The target was a beta-lactamase class A catalytic domain-containing protein from the Terrabacteria group.

Target sequence: MSRDSLWQQLEDTLRTKIDAFNGVAGVSVKSFNSGNSISINGDEIFPTASTIKIHILAKLFHLEEQGEIDLSKRIRFTRDKYGSGSGIIHFLENDPEFTILDVAILMMLASDNTATNTCIDIAGIEDINDLIRDMGLSETKLRRKMMDPDAINRGDENISTPNELVLMMDHLHNEKPSPRVASQVLRIMSKPKSAYLNKAIGPELTVANKPGGMDKVRGDTGIIYLPNTPYAVSIMSKFSMVNSLSQEGFIIDLAQTVHAYMSTIEDTNEYGLGLPKTLPL

Starting binder sequence: MSKKEKYLDKKYKLRRKMQKLMDQVDKMFEEMEENGGETPKEELKEFLRLIKKYKKVYDELEELEEEFEK

The predicted pose of the binder on its target:
Amino acid sequence: MSRDSLWQQLEDTLRTKIDAFNGVAGVSVKSFNSGNSISINGDEIFPTASTIKIHILAKLFHLEEQGEIDLSKRIRFTRDKYGSGSGIIHFLENDPEFTILDVAILMMLASDNTATNTCIDIAGIEDINDLIRDMGLSETKLRRKMMDPDAINRGDENISTPNELVLMMDHLHNEKPSPRVASQVLRIMSKPKSAYLNKAIGPELTVANKPGGMDKVRGDTGIIYLPNTPYAVSIMSKFSMVNSLSQEGFIIDLAQTVHAYMSTIEDTNEYGLGLPKTLPL
Amino acid sequence: MSKKEKYLDKKYKLRRKMQKLMDQVDKMFEEMEENGGETPKEELKEFLRLIKKYKKVYDELEELEEEFEK
Repeated sequence: MSRDSLWQQLEDTLRTKIDAFNGVAGVSVKSFNSGNSISINGDEIFPTASTIKIHILAKLFHLEEQGEIDLSKRIRFTRDKYGSGSGIIHFLENDPEFTILDVAILMMLASDNTATNTCIDIAGIEDINDLIRDMGLSETKLRRKMMDPDAINRGDENISTPNELVLMMDHLHNEKPSPRVASQVLRIMSKPKSAYLNKAIGPELTVANKPGGMDKVRGDTGIIYLPNTPYAVSIMSKFSMVNSLSQEGFIIDLAQTVHAYMSTIEDTNEYGLGLPKTLPL
Repeated sequence: MSKKEKYLDKKYKLRRKMQKLMDQVDKMFEEMEENGGETPKEELKEFLRLIKKYKKVYDELEELEEEFEK
């Protein structure tokens, strides 16, 4: 296919950038329409940080579809449920109350750790991992709650690979595990935010993504909705020998590089001639 | 500008506003971590103001999308 040279150039460019990174990084890219893909360290295991929240969210909607939970049920947050780190719930007074759906939205949009640990309690770690395994994600595991230093010290870490995060995006794009679960997960992931993919792509396109960050670990994973060339990307990094700002800049640069090539494919015919300009959806 | 072009221009502006609001929220969380987790009441009020503004813009975007589909 005439586009194979462009895909090879993209892969070579990404490999050069990854090799130059002071740490370990991986990238996986898949064009949904053509099936073209790139995998660089795509089977390398990375901590997911907050990116695992995608799978937690999928399980919540899965349970709701099965009639096992009611997302309109309200949860009262008392001091014994409060987590630390990211989020806002632990700052609220008077034992705030939210629907389970709004707790899940706080988990995704604000990366709220109190909300996340509540969602884990509702869905159950074992049952979340059963869904992950049933979806063919053999290297993706939820092993601990958020902000659990004892689990971290034991090596009970939340992990995945760039390829499996893109496979999860591919599942959602293809209405797996069901049309309702997939559409609800993607709807919440698509809410406007200022993560690495959002900064790289800009606000004009819909981006369904979930970033993750911990000390020396940063990444972002999602779907970018070019009108005719939607694609999935996962960028993961670990063992960073540079500060967090430089690590973020590296991720944004990789994402911008991928998007430049995908945008060129969107704007050209199969022979590489520029198409008449079309408006994004 | 065509009807579709005017729609997309407005949609882009609303989405950019929402992204900027979330960037402000992210900066507030960064500042809260630097202060050892203490949150003055004024910072909590500002956070809630930003979230309310985000919701207002989100509702405007939904209304815009519904009007375009008519």

Every structure and binding outcome described here was predicted by computation, and none was measured.

The first step, Glu5Ser, was predicted to perform on par with the starting design, which remained the baseline. Early in the binder's first helix, Glu5 had rested against the target's Leu279. The shorter serine lost that contact while the binder's Phe29 gained one with the target's Ala110, so the glutamate appeared dispensable.

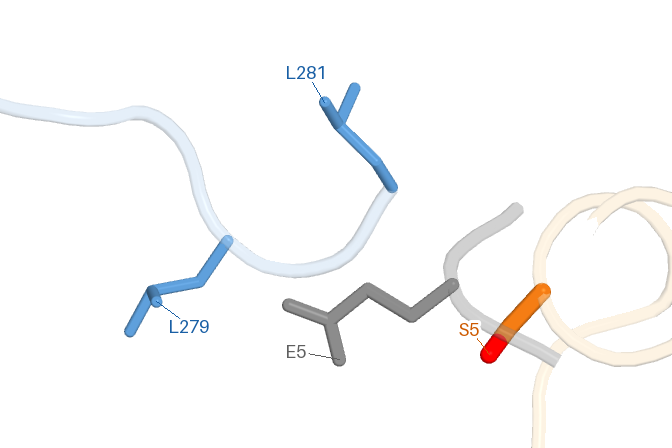
Glu5Ser beside the target's Leu279 and Leu281, with the old side chain gray, the new one orange and target residues blue. Each close-up shows one of several predicted models, with close polar atoms joined by dashes; the text goes by what most predictions agree on, which may be fewer bonds.

Our model estimated that Leu8Trp + Met32Ile + Tyr54Gln greatly diminished binding, and the set was dropped. Leu8 had met the target's Pro280, and Met32 its Phe91. Tyr54, in the second helix, had leaned on the target's Leu109 and hydrogen-bonded to its Pro192 backbone. The variant could not be placed reliably on the target, and no single change could be blamed.

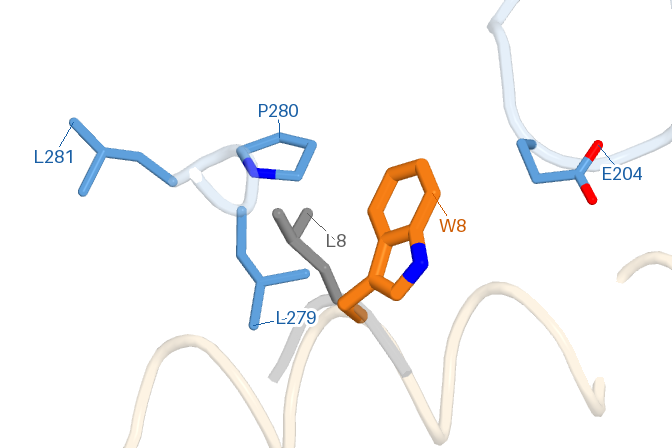
Leu8Trp with the target's Glu204, Leu279, Pro280 and Leu281.

Under Tyr12Phe, predicted binding was essentially unaffected, and the baseline stood. Both rings lay against the target's Glu204 from the first helix, suggesting that the hydroxyl added little. New links from the binder's Gln19 and Asp23 to the target's Asn198 and Lys199, respectively, brought no clear benefit.

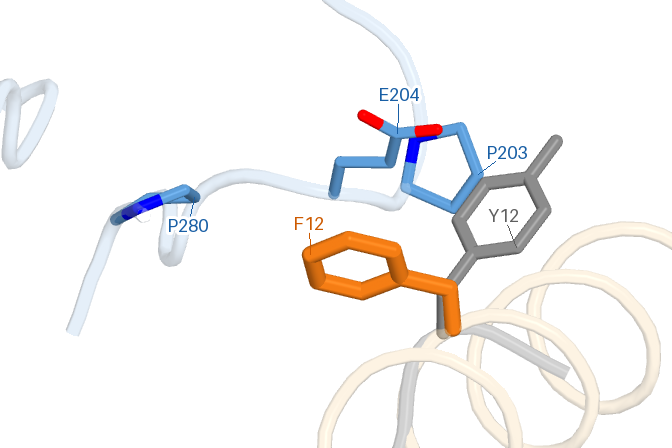
Tyr12Phe with the target's Pro203, Glu204 and Pro280.

According to the prediction, Phe47Tyr made the binder no better or worse at holding the target, and it was not kept. Either ring on the second helix covered the target's Ile88, so this hydrophobic contact seemed indifferent to an added hydroxyl.

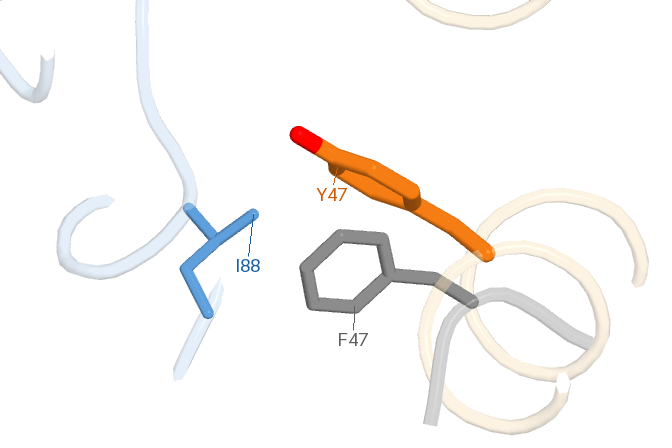
Phe47Tyr beside the target's Ile88.

With Met32Thr, the binder was expected to bind much as before, leaving the baseline in place. Methionine had reached from late in the first helix to the target's Phe91, whereas the short threonine made no lasting contact. Losing that contact apparently cost little on its own.

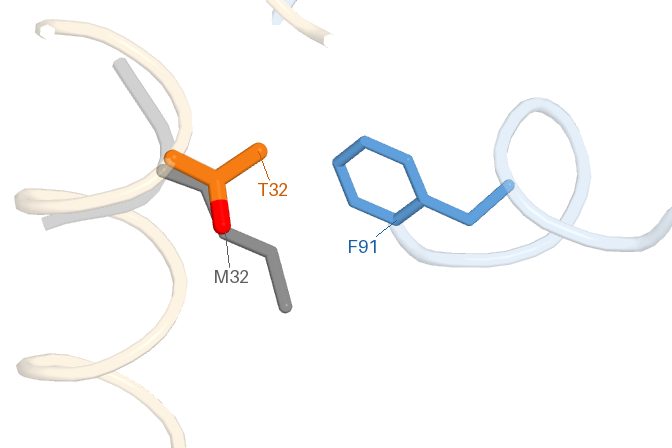
Met32Thr beside the target's Phe91.

The Glu5Ser + Tyr12Asn + Gln19Val variant performed level with the baseline in the prediction and was set aside. Ser5 again let go of the target's Leu279, but Asn12 still met its Glu204. Midway along the first helix, Gln19 had touched the target's Ser194, and valine also reached Lys193 and Pro203. These positions seemed tolerant, although gains and losses could have cancelled.

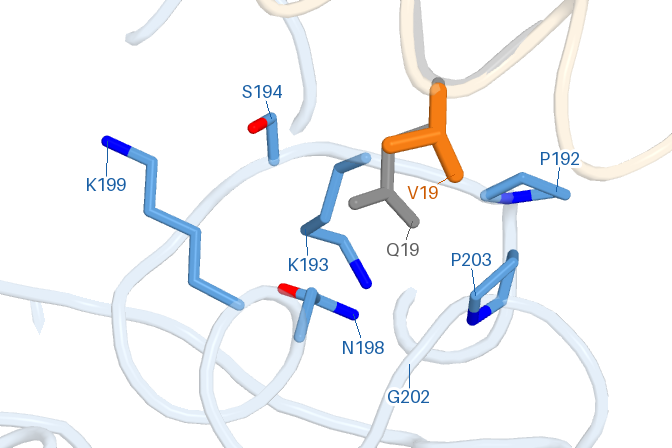
Gln19Val with the target's Pro192, Lys193, Ser194, Asn198 and Pro203.

Our model estimated that Tyr58Asp boosted binding greatly, and this variant became the baseline. On the second helix, tyrosine had only grazed the target's Lys191. Aspartate formed a salt bridge with that lysine, and so did the binder's Glu62, one turn further along. Meeting a positive side chain with a pair of carboxylates probably explained the gain.

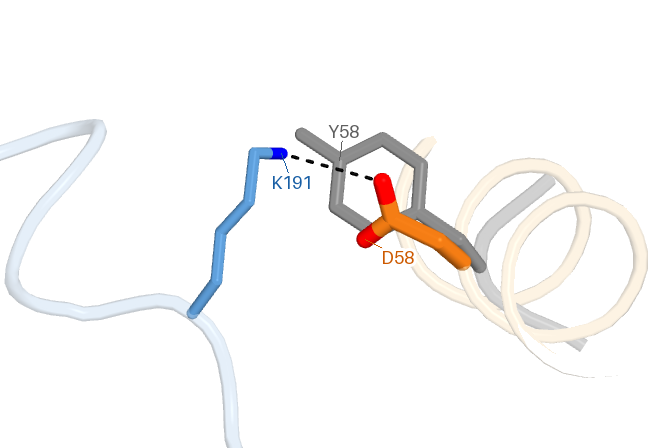
Tyr58Asp beside the target's Lys191.

Under Leu8Lys, predicted binding was worse, and leucine stayed. It had brushed Pro280 and Leu281 at the target's C-terminus, while lysine held no contact. The binder also lost Glu5's contact with the target's Leu279 and a salt bridge from Arg16 to the target's Glu204. A charge may have suited this nonpolar tail poorly, though such light contacts explained the drop only in part.

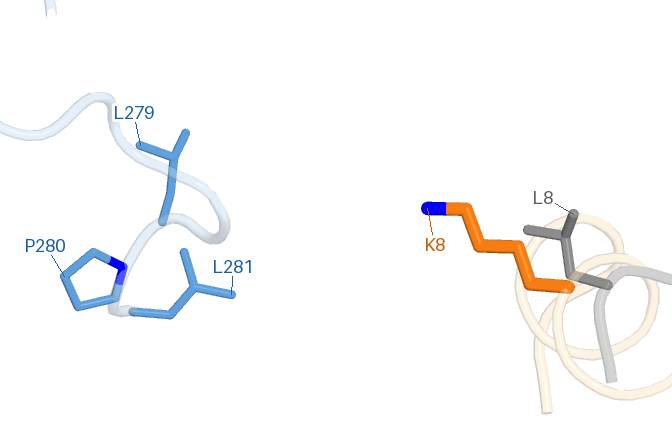
Leu8Lys with the target's Leu279, Pro280 and Leu281.

According to the prediction, Phe29Met made the binder better at holding the target, and it joined Asp58 in the baseline. The ring on the first helix had sat against the target's Ser86, whereas methionine settled on Gly87. The binder's Ile51 and Leu8 gained contacts with the target's Ile88 and Leu279, respectively, while its Thr39 eased away from the target's Phe91. A flexible side chain plausibly fitted this glycine-rich loop better than a rigid ring.

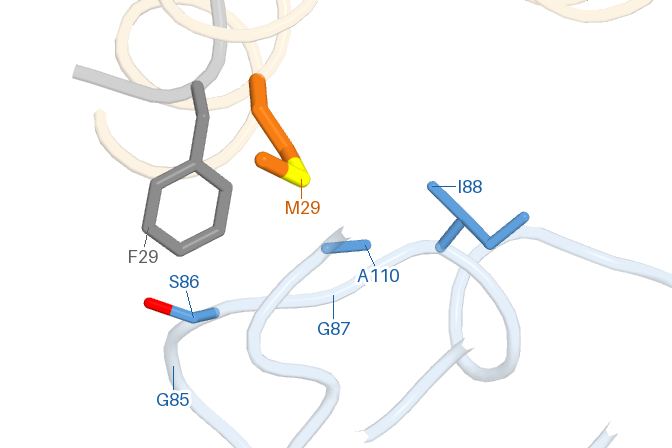
Phe29Met with the target's Gly85, Ser86, Gly87, Ile88 and Ala110.

With Gln19Met, the binder was computed to bind about as tightly as before, so glutamine remained. It had lain against the target's Lys193, Ser194 and Pro203, while methionine kept Pro203 and turned toward Pro192, Asn198 and Gly202. The site seemed to accept polar and nonpolar side chains alike.

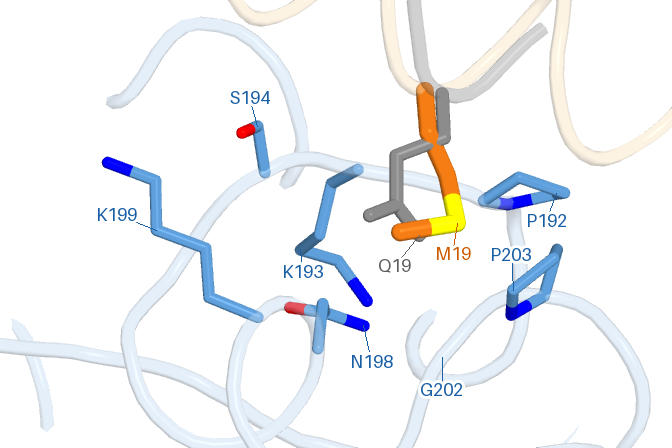
Gln19Met with the target's Pro192, Lys193, Ser194, Asn198, Gly202 and Pro203.

The Tyr7Glu + Met32Asn + Ile51Leu variant was predicted to perform far worse than the baseline and was discarded. Glu7 lost tyrosine's faint contact with the target's Leu281, Asn32 left its Phe91, and Leu51 stayed on its Ile88. The binder shifted, bringing its Glu30 near the target's Glu248, where the like charges may have repelled. No change was isolated, and Met32Thr had already given up Phe91 with little effect.

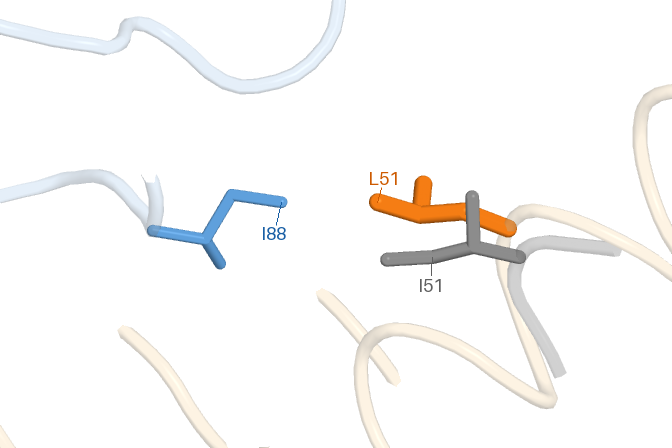
Ile51Leu beside the target's Ile88.

Our model estimated that Leu44Val did not appreciably change binding, and the baseline held. Near the start of the second helix, leucine had skimmed the target's Phe91, and valine sat more firmly against it. The binder's Glu33 also gained a hydrogen bond to the target's Ser86, but its Leu8 left the target's Leu279. Either aliphatic side chain seemed adequate.

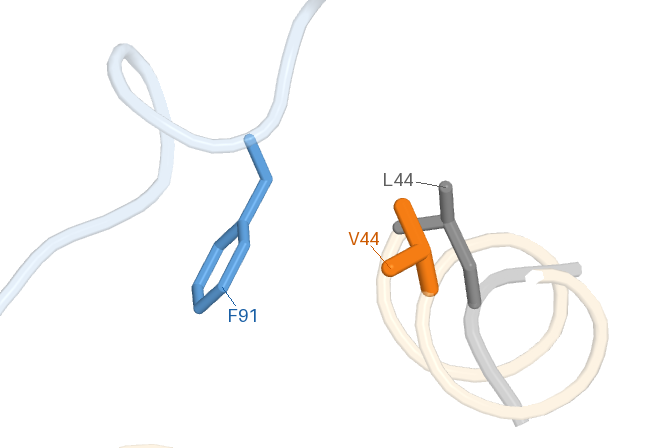
Leu44Val beside the target's Phe91.

Under Arg15Met, modelled binding was worse, so arginine was retained. From the first helix, it had lain along the target's Pro192 and hydrogen-bonded to the backbone of Pro203 and Leu205. Methionine touched both prolines but could not donate hydrogen bonds to backbone carbonyls, which was the likely cause of the decline.

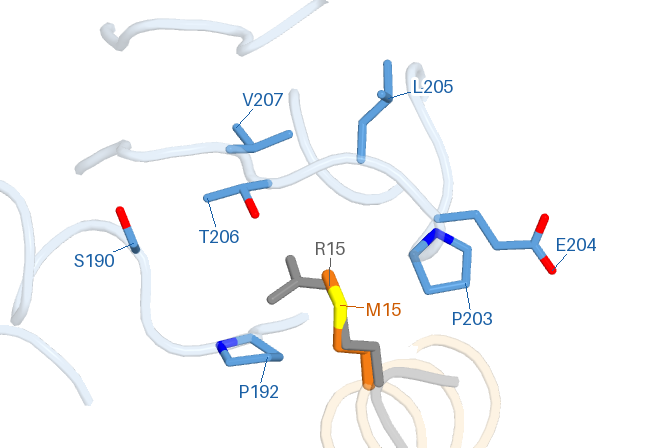
Arg15Met with the target's Ser190, Pro192 and Pro203 through Val207.

According to the prediction, Glu33Ser left the binder's hold on the target about the same, and it was not adopted. Near the end of the first helix, glutamate had touched the target's Gly85 and hydrogen-bonded to its Ser86 backbone. Serine kept only a glancing contact with Gly85, suggesting that this peripheral bond was worth little.

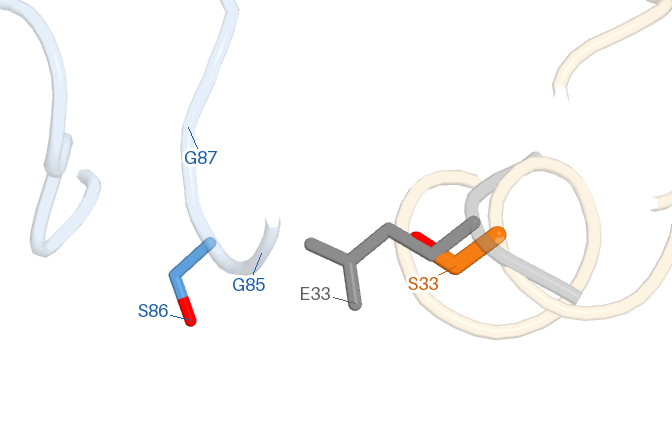
Glu33Ser with the target's Gly85, Ser86 and Gly87.

With Arg16Ala, the binder was expected to bind as before, and the baseline was unchanged. Alanine preserved this first-helix position's contact with the target's Pro203 but gave up the salt bridge to Glu204. That charge pair was apparently expendable, perhaps because water competed for it.

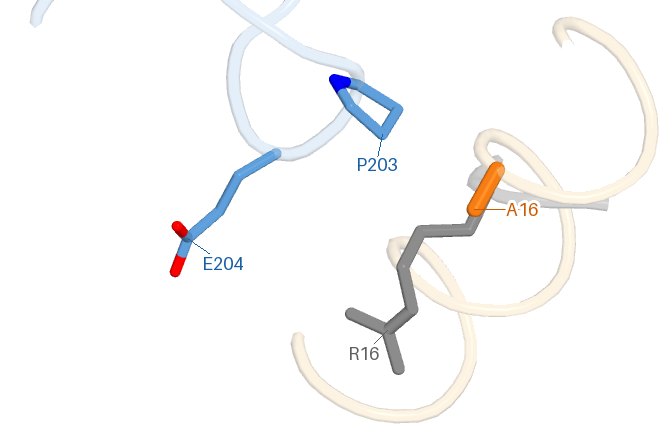
Arg16Ala with the target's Pro203 and Glu204.

The Met18Gly + Lys20Asp + Thr39Val variant performed better than the baseline in the prediction and replaced it. In the first helix, Gly18 kept only a trace of methionine's contact with the target's Pro192, and position 20 stayed off the target. In the loop between the helices, valine pressed against the target's Phe91, which threonine had hardly reached. The binder's Lys11 gained a hydrogen bond to the target's Thr206, and its Arg15 one to the target's Ser190 backbone, while the salt bridge from Arg16 disappeared. Better nonpolar contact or extra room near Arg15 could have helped, but no change could be credited alone.

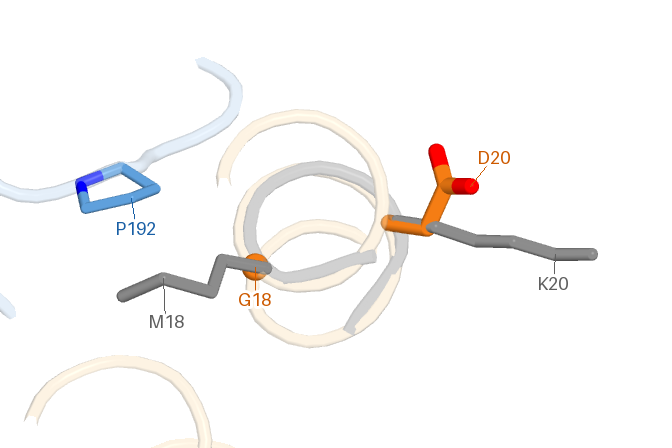
Met18Gly and Lys20Asp with the target's Pro192.

The best design overall carried Met18Gly + Lys20Asp + Phe29Met + Thr39Val + Tyr58Asp. It was predicted to bind far better than the starting design, with a confidently modelled interface.

Final binder sequence: MSKKEKYLDKKYKLRRKGQDLMDQVDKMMEEMEENGGEVPKEELKEFLRLIKKYKKVDDELEELEEEFEK

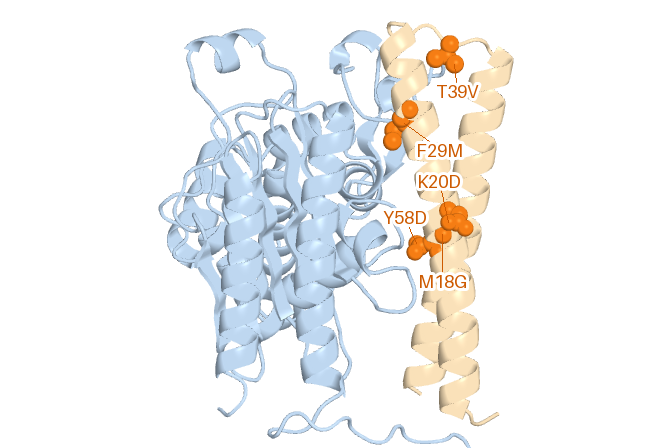
The final complex, with the target pale blue, the binder pale orange and side chains that differ from the start as orange spheres.

The predictions favored a binder that gripped the target's loop around Lys191 and Pro192 with both helices. The clearest preference was for an acid at binder position 58, facing Lys191 and supported by Glu62, which finally bridged to the target's Arg187 as well. Position 15 favored arginine, ultimately bonded to the target's backbone at Ser190 and Pro203. The binder's Tyr54 and Leu61 covered the target's Pro192, though neither was tested alone.

A second, largely nonpolar patch was best met by flexible methionine at binder position 29, against the target's Gly87 and Ala110. Beside it, an aromatic ring at 47 and Ile51 covered the target's Ile88, and the binder's Val39 and Met32 met its Phe91. Binder positions 5, 12, 16, 19, 33 and 44 tolerated the replacements tried.

The predictions argued against lysine at binder position 8 and against losing the hydrogen bonds at 15. They also suggested caution with the combinations Leu8Trp + Met32Ile + Tyr54Gln and Tyr7Glu + Met32Asn + Ile51Leu, and with any shift that brought a binder acid close to the target's Glu248.